# Reviewing a minibinder for an Actinomycetota HIT domain-containing protein

Target, a HIT domain-containing protein or one domain of it: MENLWAGWRKEYLISANSHNYKDDFGKTLFESIDQSELSDQETFVIERRALTMLLLNAYPYNSGHLLIVPRRSVKTLAELSSEEHESLWKMVTDATKVLQEVFSPDGINIGLNQGESAGAGVPNHLHVHVVPRWSGDTNFTTVTANTRVIPEALIDTWTRISEVWLKEN

Starting minibinder, 69 residues: SPYSTEEARRATVAEVSQKLEEEHEKEIEELKEKGASEEELERHEKVFYLQLAINAQGLYDFLAMLASQ

A model of the two together, with the target as the first chain:
Amino acid sequence: MENLWAGWRKEYLISANSHNYKDDFGKTLFESIDQSELSDQETFVIERRALTMLLLNAYPYNSGHLLIVPRRSVKTLAELSSEEHESLWKMVTDATKVLQEVFSPDGINIGLNQGESAGAGVPNHLHVHVVPRWSGDTNFTTVTANTRVIPEALIDTWTRISEVWLKEN
Amino acid sequence: SPYSTEEARRATVAEVSQKLEEEHEKEIEELKEKGASEEELERHEKVFYLQLAINAQGLYDFLAMLASQ
Repeated sequence: MENLWAGWRKEYLISANSHNYKDDFGKTLFESIDQSELSDQETFVIERRALTMLLLNAYPYNSGHLLIVPRRSVKTLAELSSEEHESLWKMVTDATKVLQEVFSPDGINIGLNQGESAGAGVPNHLHVHVVPRWSGDTNFTTVTANTRVIPEALIDTWTRISEVWLKEN
Repeated sequence: SPYSTEEARRATVAEVSQKLEEEHEKEIEELKEKGASEEELERHEKVFYLQLAINAQGLYDFLAMLASQ
């Protein structure tokens, strides 16, 4: 058990991708991405709007997993202004349309987890998952554990989604 | 669900992260063999760890979503 957790605690994981990640200026993971000097291709950002941001999740076992975040670090939906709520859910809606065009999934999961106990990986910054699903991927965790199921490189996925996004938004 | 506990989810993320790091080490060695500059190697390292952070949180949250179903 501790051997499996050692990867979480190694300097490179603790500093970059811990649940409580803060950079040298106190910024959350998503604030650091938003304000990064790295290119959008390197951060997988697809679009920044005034109040919300869209990025591709770098998840090697599920193509097209999108994240939509308020650009302000808040922990809960209740902390969002009306304008932030409107921007967030408009961007979620736009994301579902783009995923349908790019991937033709059988369905789309939309959800979020508030707080670490609910399973939030970045509990200090609210984020919405938009995840395409296919028949047979209900055993996704079993298949992922036993096989590699990434049909294309992450950069190709980002490019495909970005091209459609720009065309339709 | 095998991902119903925080401990189980973190263990899965750690395993995936370790595999990604092994692939990254191979990429670094290939870049060095091709004569990559110190600046190119440093940028590749920064990009990798940022992408690893995105992947770790995304996988963790996705497993939590599956466990709640």

The site on the target includes a largely hydrophobic patch around Leu29, Ile33, Phe44 and Ala58, bordered by Glu42, Tyr59 and a glycine-rich loop from Gly119 to Val122. The binder's second helix makes most of the starting contacts, and its first helix supplies the rest.

All structures and binding outcomes here are predictions from a modelled interface, not measurements. Each trial mutates the reference, the best design so far, beginning with the starting minibinder.

## Trial 1: arginine 43 to valine

Mutating arginine 43 to valine likely makes the binder looser than the reference, according to the prediction. Binder Arg43, on the second helix, forms a salt bridge with target Glu42, which a short, uncharged valine cannot replace. That loss is a plausible cause, although the variant cannot be placed reliably on the target. Arg43 stays.

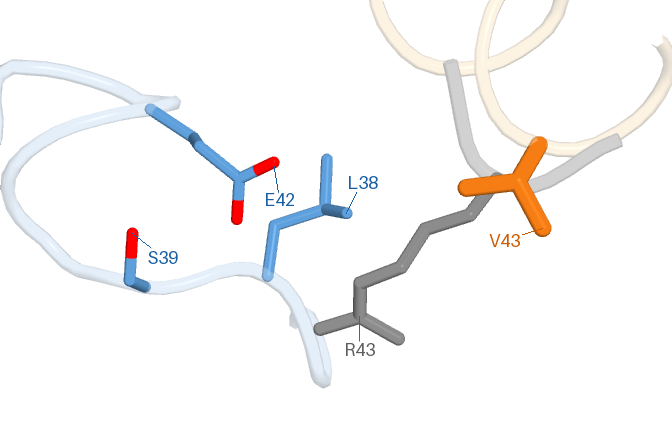
Arginine 43 (gray) to valine (orange), with target Leu38, Ser39 and Glu42 in blue. Dashes in these pictures mark polar contacts in a single prediction; the description keeps to bonds found in a majority of the models.

## Trial 2: alanine 56 to isoleucine

Of the reference and the alanine 56 to isoleucine variant, neither is predicted to be the better binder. On the second helix, Ala56 only grazes target Asn17, and isoleucine only grazes target Leu13. The extra bulk appears to find little to hold, and Ala56 stays.

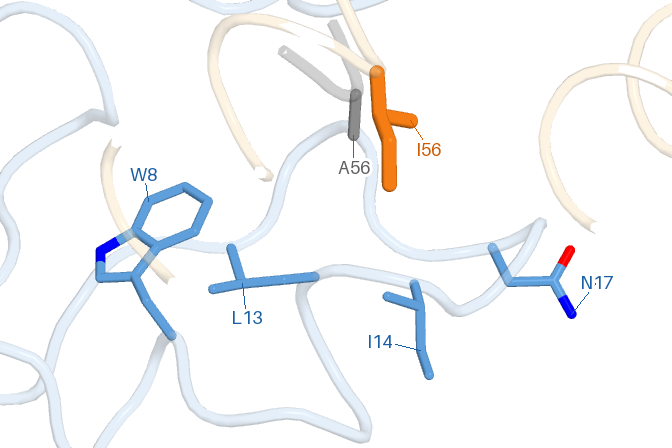
Alanine 56 to isoleucine, with target Trp8, Leu13, Ile14 and Asn17.

## Trial 3: isoleucine 54 to phenylalanine, glutamine 57 to arginine

Swap in phenylalanine for isoleucine 54 and arginine for glutamine 57, and the binder is predicted to end up weaker. Both sit on the second helix. Binder Ile54 rests against target Ile33, Asn57 and Ala58, while binder Gln57 touches target Val122 and hydrogen-bonds to target His127. The variant has no dependable bound structure, so the contacts cannot tell which mutation is responsible. The pair is dropped.

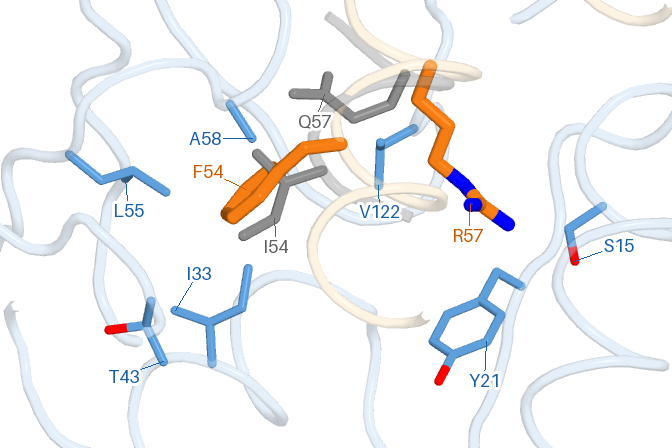
Isoleucine 54 to phenylalanine and glutamine 57 to arginine, with target Tyr21, Ile33, Leu55, Ala58 and Val122.

## Trial 4: glutamate 6 to proline, glutamine 57 to alanine

Judged against the reference, glutamate 6 to proline with glutamine 57 to alanine confers improved predicted binding. Glu6, on the binder's first helix, lies near the like charge of target Glu116, whereas proline is neutral and makes no lasting contact here. Binder Ala57 gives up the hydrogen bond to target His127 and only brushes target Leu29 and Val122. Elsewhere, binder Ile54 reaches target Leu55, while binder Arg10 and Tyr60 leave target His19.

Relief of charge repulsion, extra room at position 57 or both could explain the gain. Both mutations enter the reference.

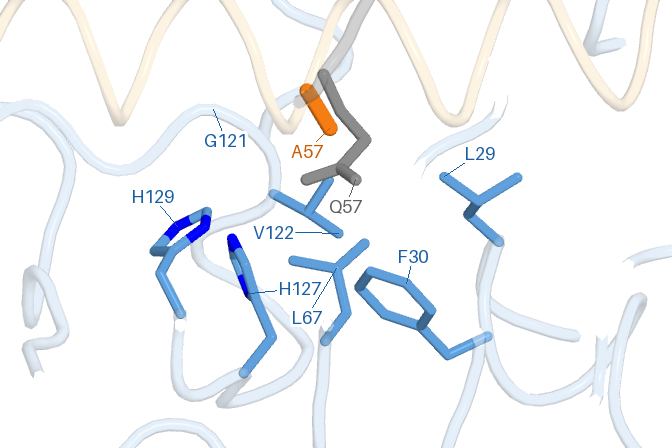
Glutamine 57 to alanine, with target Leu29, Val122, His127 and His129.

## Trial 5: glutamate 21 to arginine, leucine 50 to glutamine

Mutating glutamate 21 to arginine and leucine 50 to glutamine is expected to make the binder looser than the reference. On the first helix, the charge reversal removes a salt bridge to target Lys10. On the second, Leu50 nestles against target Trp5, Ile33 and Thr43, which polar glutamine merely skims. Binder Ile54 also loses target Leu55. Either mutation could be costly, and neither is kept.

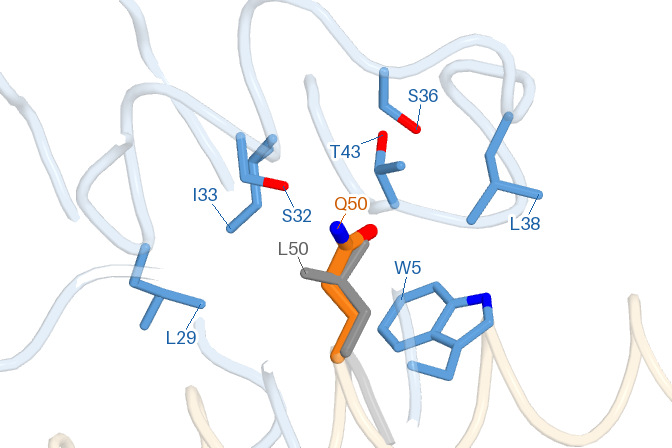
Leucine 50 to glutamine, with target Trp5, Ile33, Leu38 and Thr43.

## Trial 6: arginine 10 to alanine, glutamate 42 to aspartate

Between the reference and the variant with arginine 10 to alanine and glutamate 42 to aspartate, neither is the better binder as modelled. First-helix Arg10 trades a glancing contact with target Asn17 for one with target Ala16. Second-helix Glu42 loses a faint contact with target Asn3. Neither side chain seems to contribute much in this pose, and a new hydrogen bond from the binder's Asp61 backbone to target Asn113 brings no net gain. The reference stands.

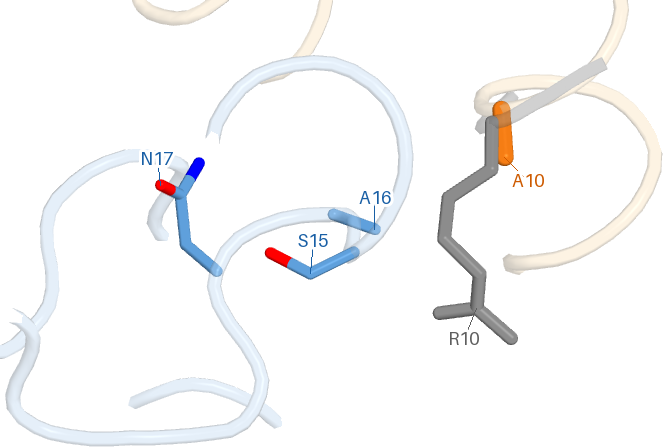
Arginine 10 to alanine, with target Ser15, Ala16 and Asn17.

## Trial 7: asparagine 55 to methionine

Swap in methionine for asparagine 55 and the binder ends up stronger in the prediction. Asn55, on the second helix, lies against target Tyr59, and methionine covers both that ring and target Ala58. Its flexible, nonpolar side chain probably suits this surface better than an amide does. Binder Leu20 also meets target Pro60, and the binder's Asp61 backbone hydrogen-bonds to target Asn113. Met55 is carried forward.

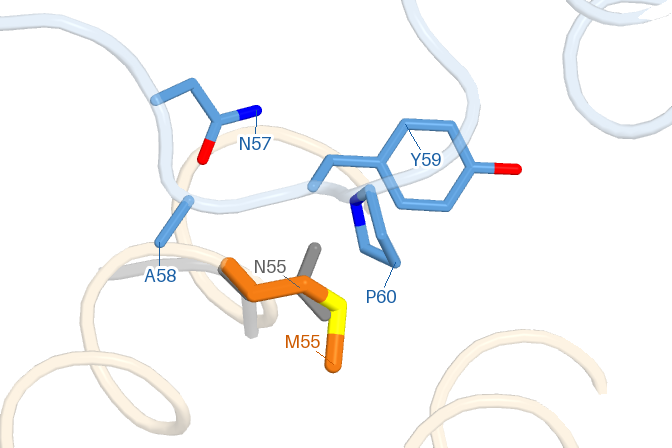
Asparagine 55 to methionine, with target Asn57, Ala58, Tyr59 and Pro60.

## Trial 8: glutamate 45 to arginine, isoleucine 54 to phenylalanine

Against the reference, glutamate 45 to arginine with isoleucine 54 to phenylalanine confers improved computed binding. Second-helix position 45 makes no persistent contact in either form. Binder Phe54 keeps isoleucine's contacts with target Ile33, Leu55, Asn57 and Ala58, and extends to target Leu29, Phe30, Phe44 and Leu67. The binder shifts, bringing its Pro6, Arg9 and Arg10 to target Glu116, while its Val16, Leu20 and Arg43 lose some packing.

Fuller occupation of a hydrophobic pocket is a reasonable inference, but the charge reversal at position 45 may also matter. Phe54 appears in trial 3 too, so the loss there may reflect Arg57 or the different surrounding sequence. Both mutations join the reference.

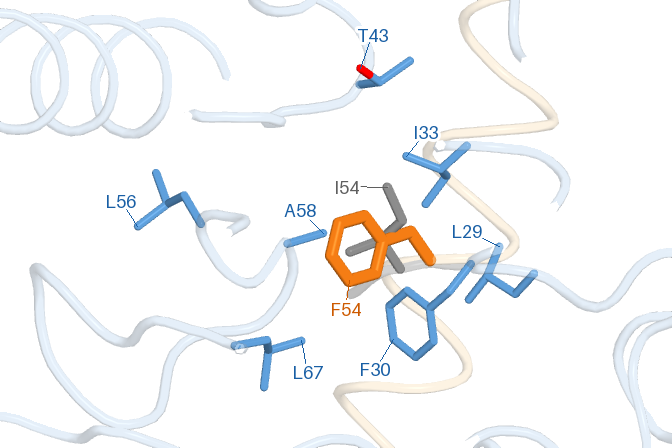
Isoleucine 54 to phenylalanine, with target Leu29, Phe30, Ile33, Ala58 and Leu67.

## Trial 9: tyrosine 60 to arginine

Tyrosine 60 to arginine is expected to make the binder tighter than the reference. Second-helix Tyr60 lies along target Glu116, Gly119, Ala120 and Gly121 and hydrogen-bonds to the Glu116 backbone. Arginine instead hydrogen-bonds to the backbones of target Asn17, Ser18 and Gly121, and leans on target His19 and Gly121. Its long side chain, rich in hydrogen-bond donors, appears well suited to bridging these separate stretches of backbone.

Binder Ser17, Glu21 and Glu25 also gain contacts, although binder Lys46 loses a salt bridge to target Glu37. Arg60 is carried forward.

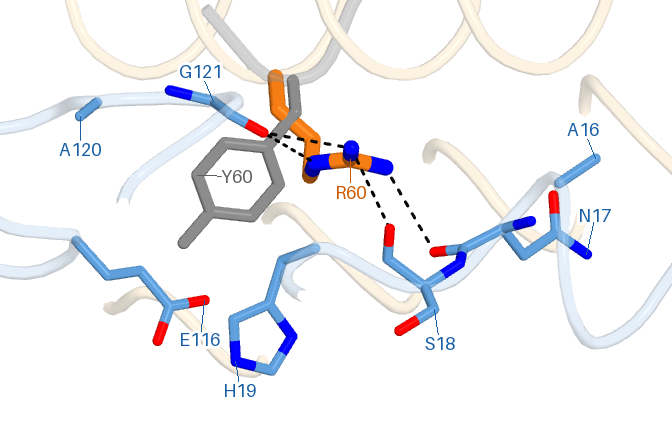
Tyrosine 60 to arginine, with target Asn17, Ser18, His19, Glu116 and Gly121.

## Trial 10: glutamate 23 to lysine, phenylalanine 54 to valine

Of the reference and the variant with glutamate 23 to lysine and phenylalanine 54 to valine, the better predicted binder is the reference, by a wide margin. First-helix Glu23 only brushes target Asn146, Thr147 and Arg148, and lysine makes no stable contact. Binder Val54 retains target Leu29, Leu55 and Asn57 but loses the rest of the pocket. The binder also moves, and its Pro6 and Arg9 leave target Glu116. An underfilled pocket is a plausible explanation, though the mutations are not tested separately. Neither is kept.

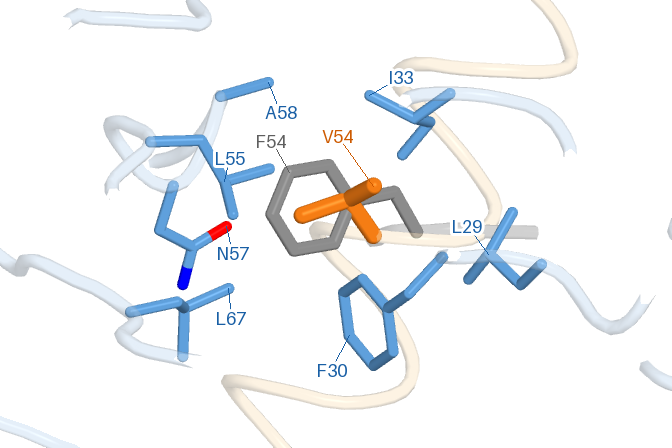
Phenylalanine 54 to valine, with target Leu29, Phe30, Ile33, Leu55 and Leu67.

## Trial 11: glutamate 25 to asparagine, alanine 56 to leucine

Swap in asparagine for glutamate 25 and leucine for alanine 56, and the design is predicted to bind much like the reference. Binder Leu56 settles against target Ala16 and Asn17, where alanine hardly reaches Ala16. First-helix Asn25 has less contact with target Arg9 than glutamate does, and binder Pro6, Arg9 and Arg10 lose contacts. The gains and losses may cancel, and the reference stands.

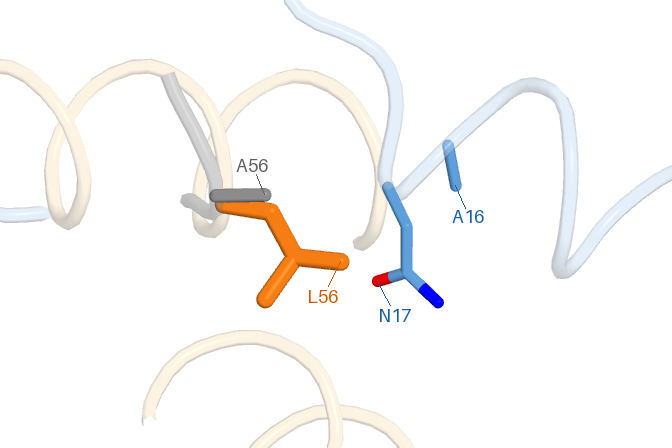
Alanine 56 to leucine, with target Ala16 and Asn17.

## Trial 12: arginine 9 to lysine, leucine 50 to phenylalanine

Judged against the reference, arginine 9 to lysine with leucine 50 to phenylalanine confers diminished predicted binding. First-helix Arg9 hydrogen-bonds to the backbone of target Glu116, whereas lysine only grazes target Gly119. Binder Phe50 keeps leucine's contact with target Ile33 and adds target Ser32, Ser36, Leu38 and Thr43, but binder Pro6 and Arg10 lose their hold on Glu116. Broader contact at one position evidently does not ensure a better interface. Either mutation could be responsible, and both are dropped.

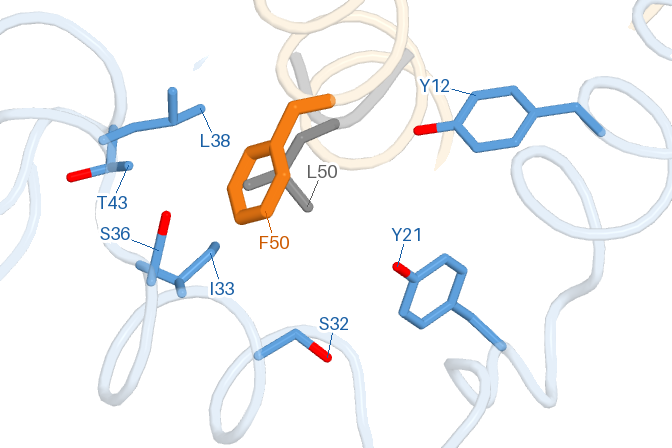
Leucine 50 to phenylalanine, with target Ser32, Ile33, Ser36, Leu38 and Thr43.

## Trial 13: arginine 60 to valine

Arginine 60 to valine likely makes the binder looser than the reference, as modelled. Valine still touches target Gly121, but its side chain cannot hydrogen-bond to the backbones of target Asn17, Ser18 and Gly121. New packing by binder Tyr49 and Ala53 apparently does not compensate. This supports a bridging role for Arg60, which stays.

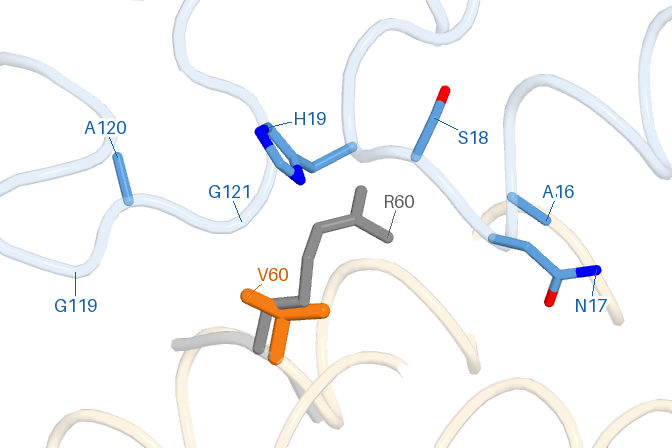
Arginine 60 to valine, with target Asn17, Ser18, His19 and Gly121.

## Trial 14: leucine 20 to lysine

Of the reference and the leucine 20 to lysine variant, neither is computed to bind better. First-helix Leu20 rests against target Ala145, while lysine finds no lasting partner, and binder Tyr49 loses target Leu13. These contacts seem dispensable. The reference is unchanged.

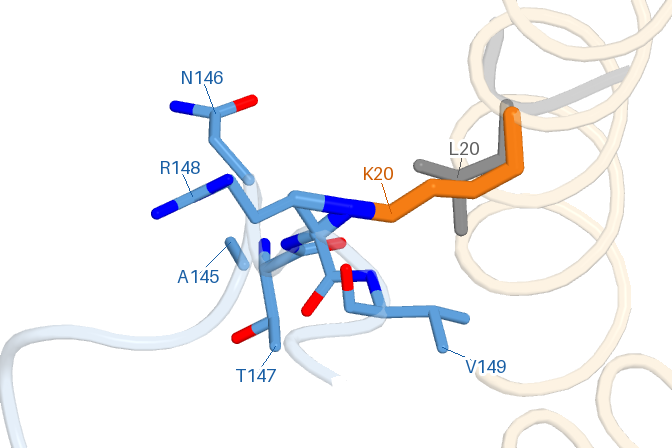
Leucine 20 to lysine, with target Ala145, Asn146, Thr147 and Arg148.

## Trial 15: serine 17 to tyrosine

Swap in tyrosine for serine 17 and predicted binding ends up about level with the reference. First-helix Ser17 hydrogen-bonds to target Asn17, whereas tyrosine lightly touches target Trp8 and Arg9. Other contacts rearrange, with binder Tyr49 gaining target Trp8 and losing target Tyr12, perhaps leaving an even trade overall. Ser17 stays.

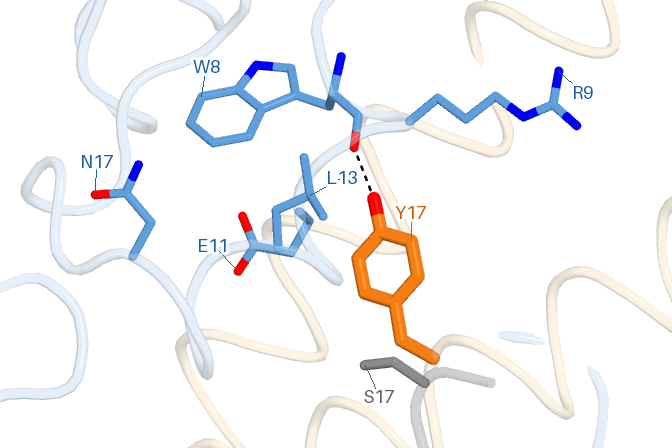
Serine 17 to tyrosine, with target Trp8, Arg9, Leu13 and Asn17.

## Trial 16: proline 6 to histidine, tyrosine 49 to leucine

Against the reference, proline 6 to histidine with tyrosine 49 to leucine confers diminished modelled binding. Histidine touches target Glu116 as proline does, but binder Arg9 loses its hydrogen bond there and binder Arg10 leaves target His19. Second-helix Tyr49 spans target Trp5, Tyr12 and Leu13, while the smaller leucine reaches only Tyr12. Reduced aromatic packing or a disturbed first helix could explain the result. Neither mutation is kept.

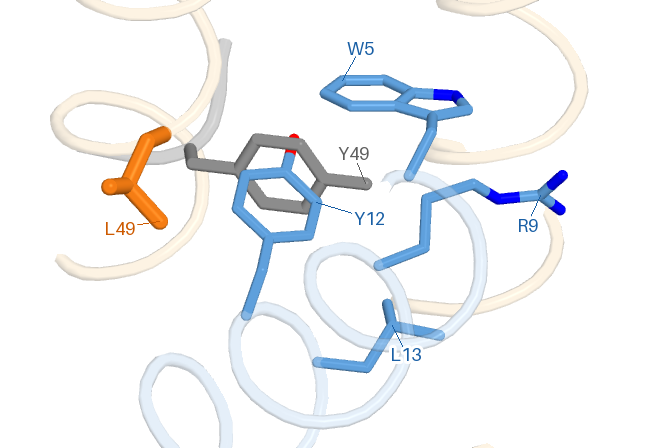
Tyrosine 49 to leucine, with target Trp5, Arg9, Tyr12 and Leu13.

## The best design and what the target favors

The best design, from trial 9: SPYSTPEARRATVAEVSQKLEEEHEKEIEELKEKGASEEELERHRKVFYLQLAFMAAGLRDFLAMLASQ

It differs from the start by Pro6, Arg45, Phe54, Met55, Ala57 and Arg60. It is predicted to bind far better, and its interface is modelled with confidence.

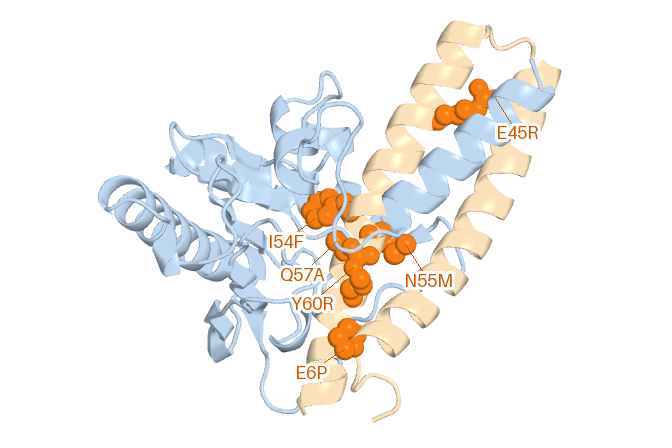
The whole final complex, with the target pale blue, the binder pale orange and the side chains that differ from the start as orange spheres.

The predictions favor an interface carried by the binder's second helix. They prefer a large aromatic side chain at position 54, in the pocket lined by target Leu29, Phe30, Ile33, Phe44, Leu55 and Leu67, and a nonpolar methionine at 55 against target Tyr59. Arginine suits binder position 60, where it links target Asn17 and Ser18 to Gly121, and position 43, opposite target Glu42. Single mutations support the choices at 43, 55 and 60. The case for Phe54 comes from paired mutations, as does that for a small residue at 57, leucine at 50 and tyrosine at 49.

On the first helix, the favored design places neutral Pro6 and basic Arg9 near target Glu116. Binder positions 17, 20 and 56 tolerate the substitutions tried, without predicted gain. The predictions argue against valine at 43 or 60 and, less directly, against a small residue at 54, arginine at 57, glutamine or phenylalanine at 50, and a negative charge beside target Glu116.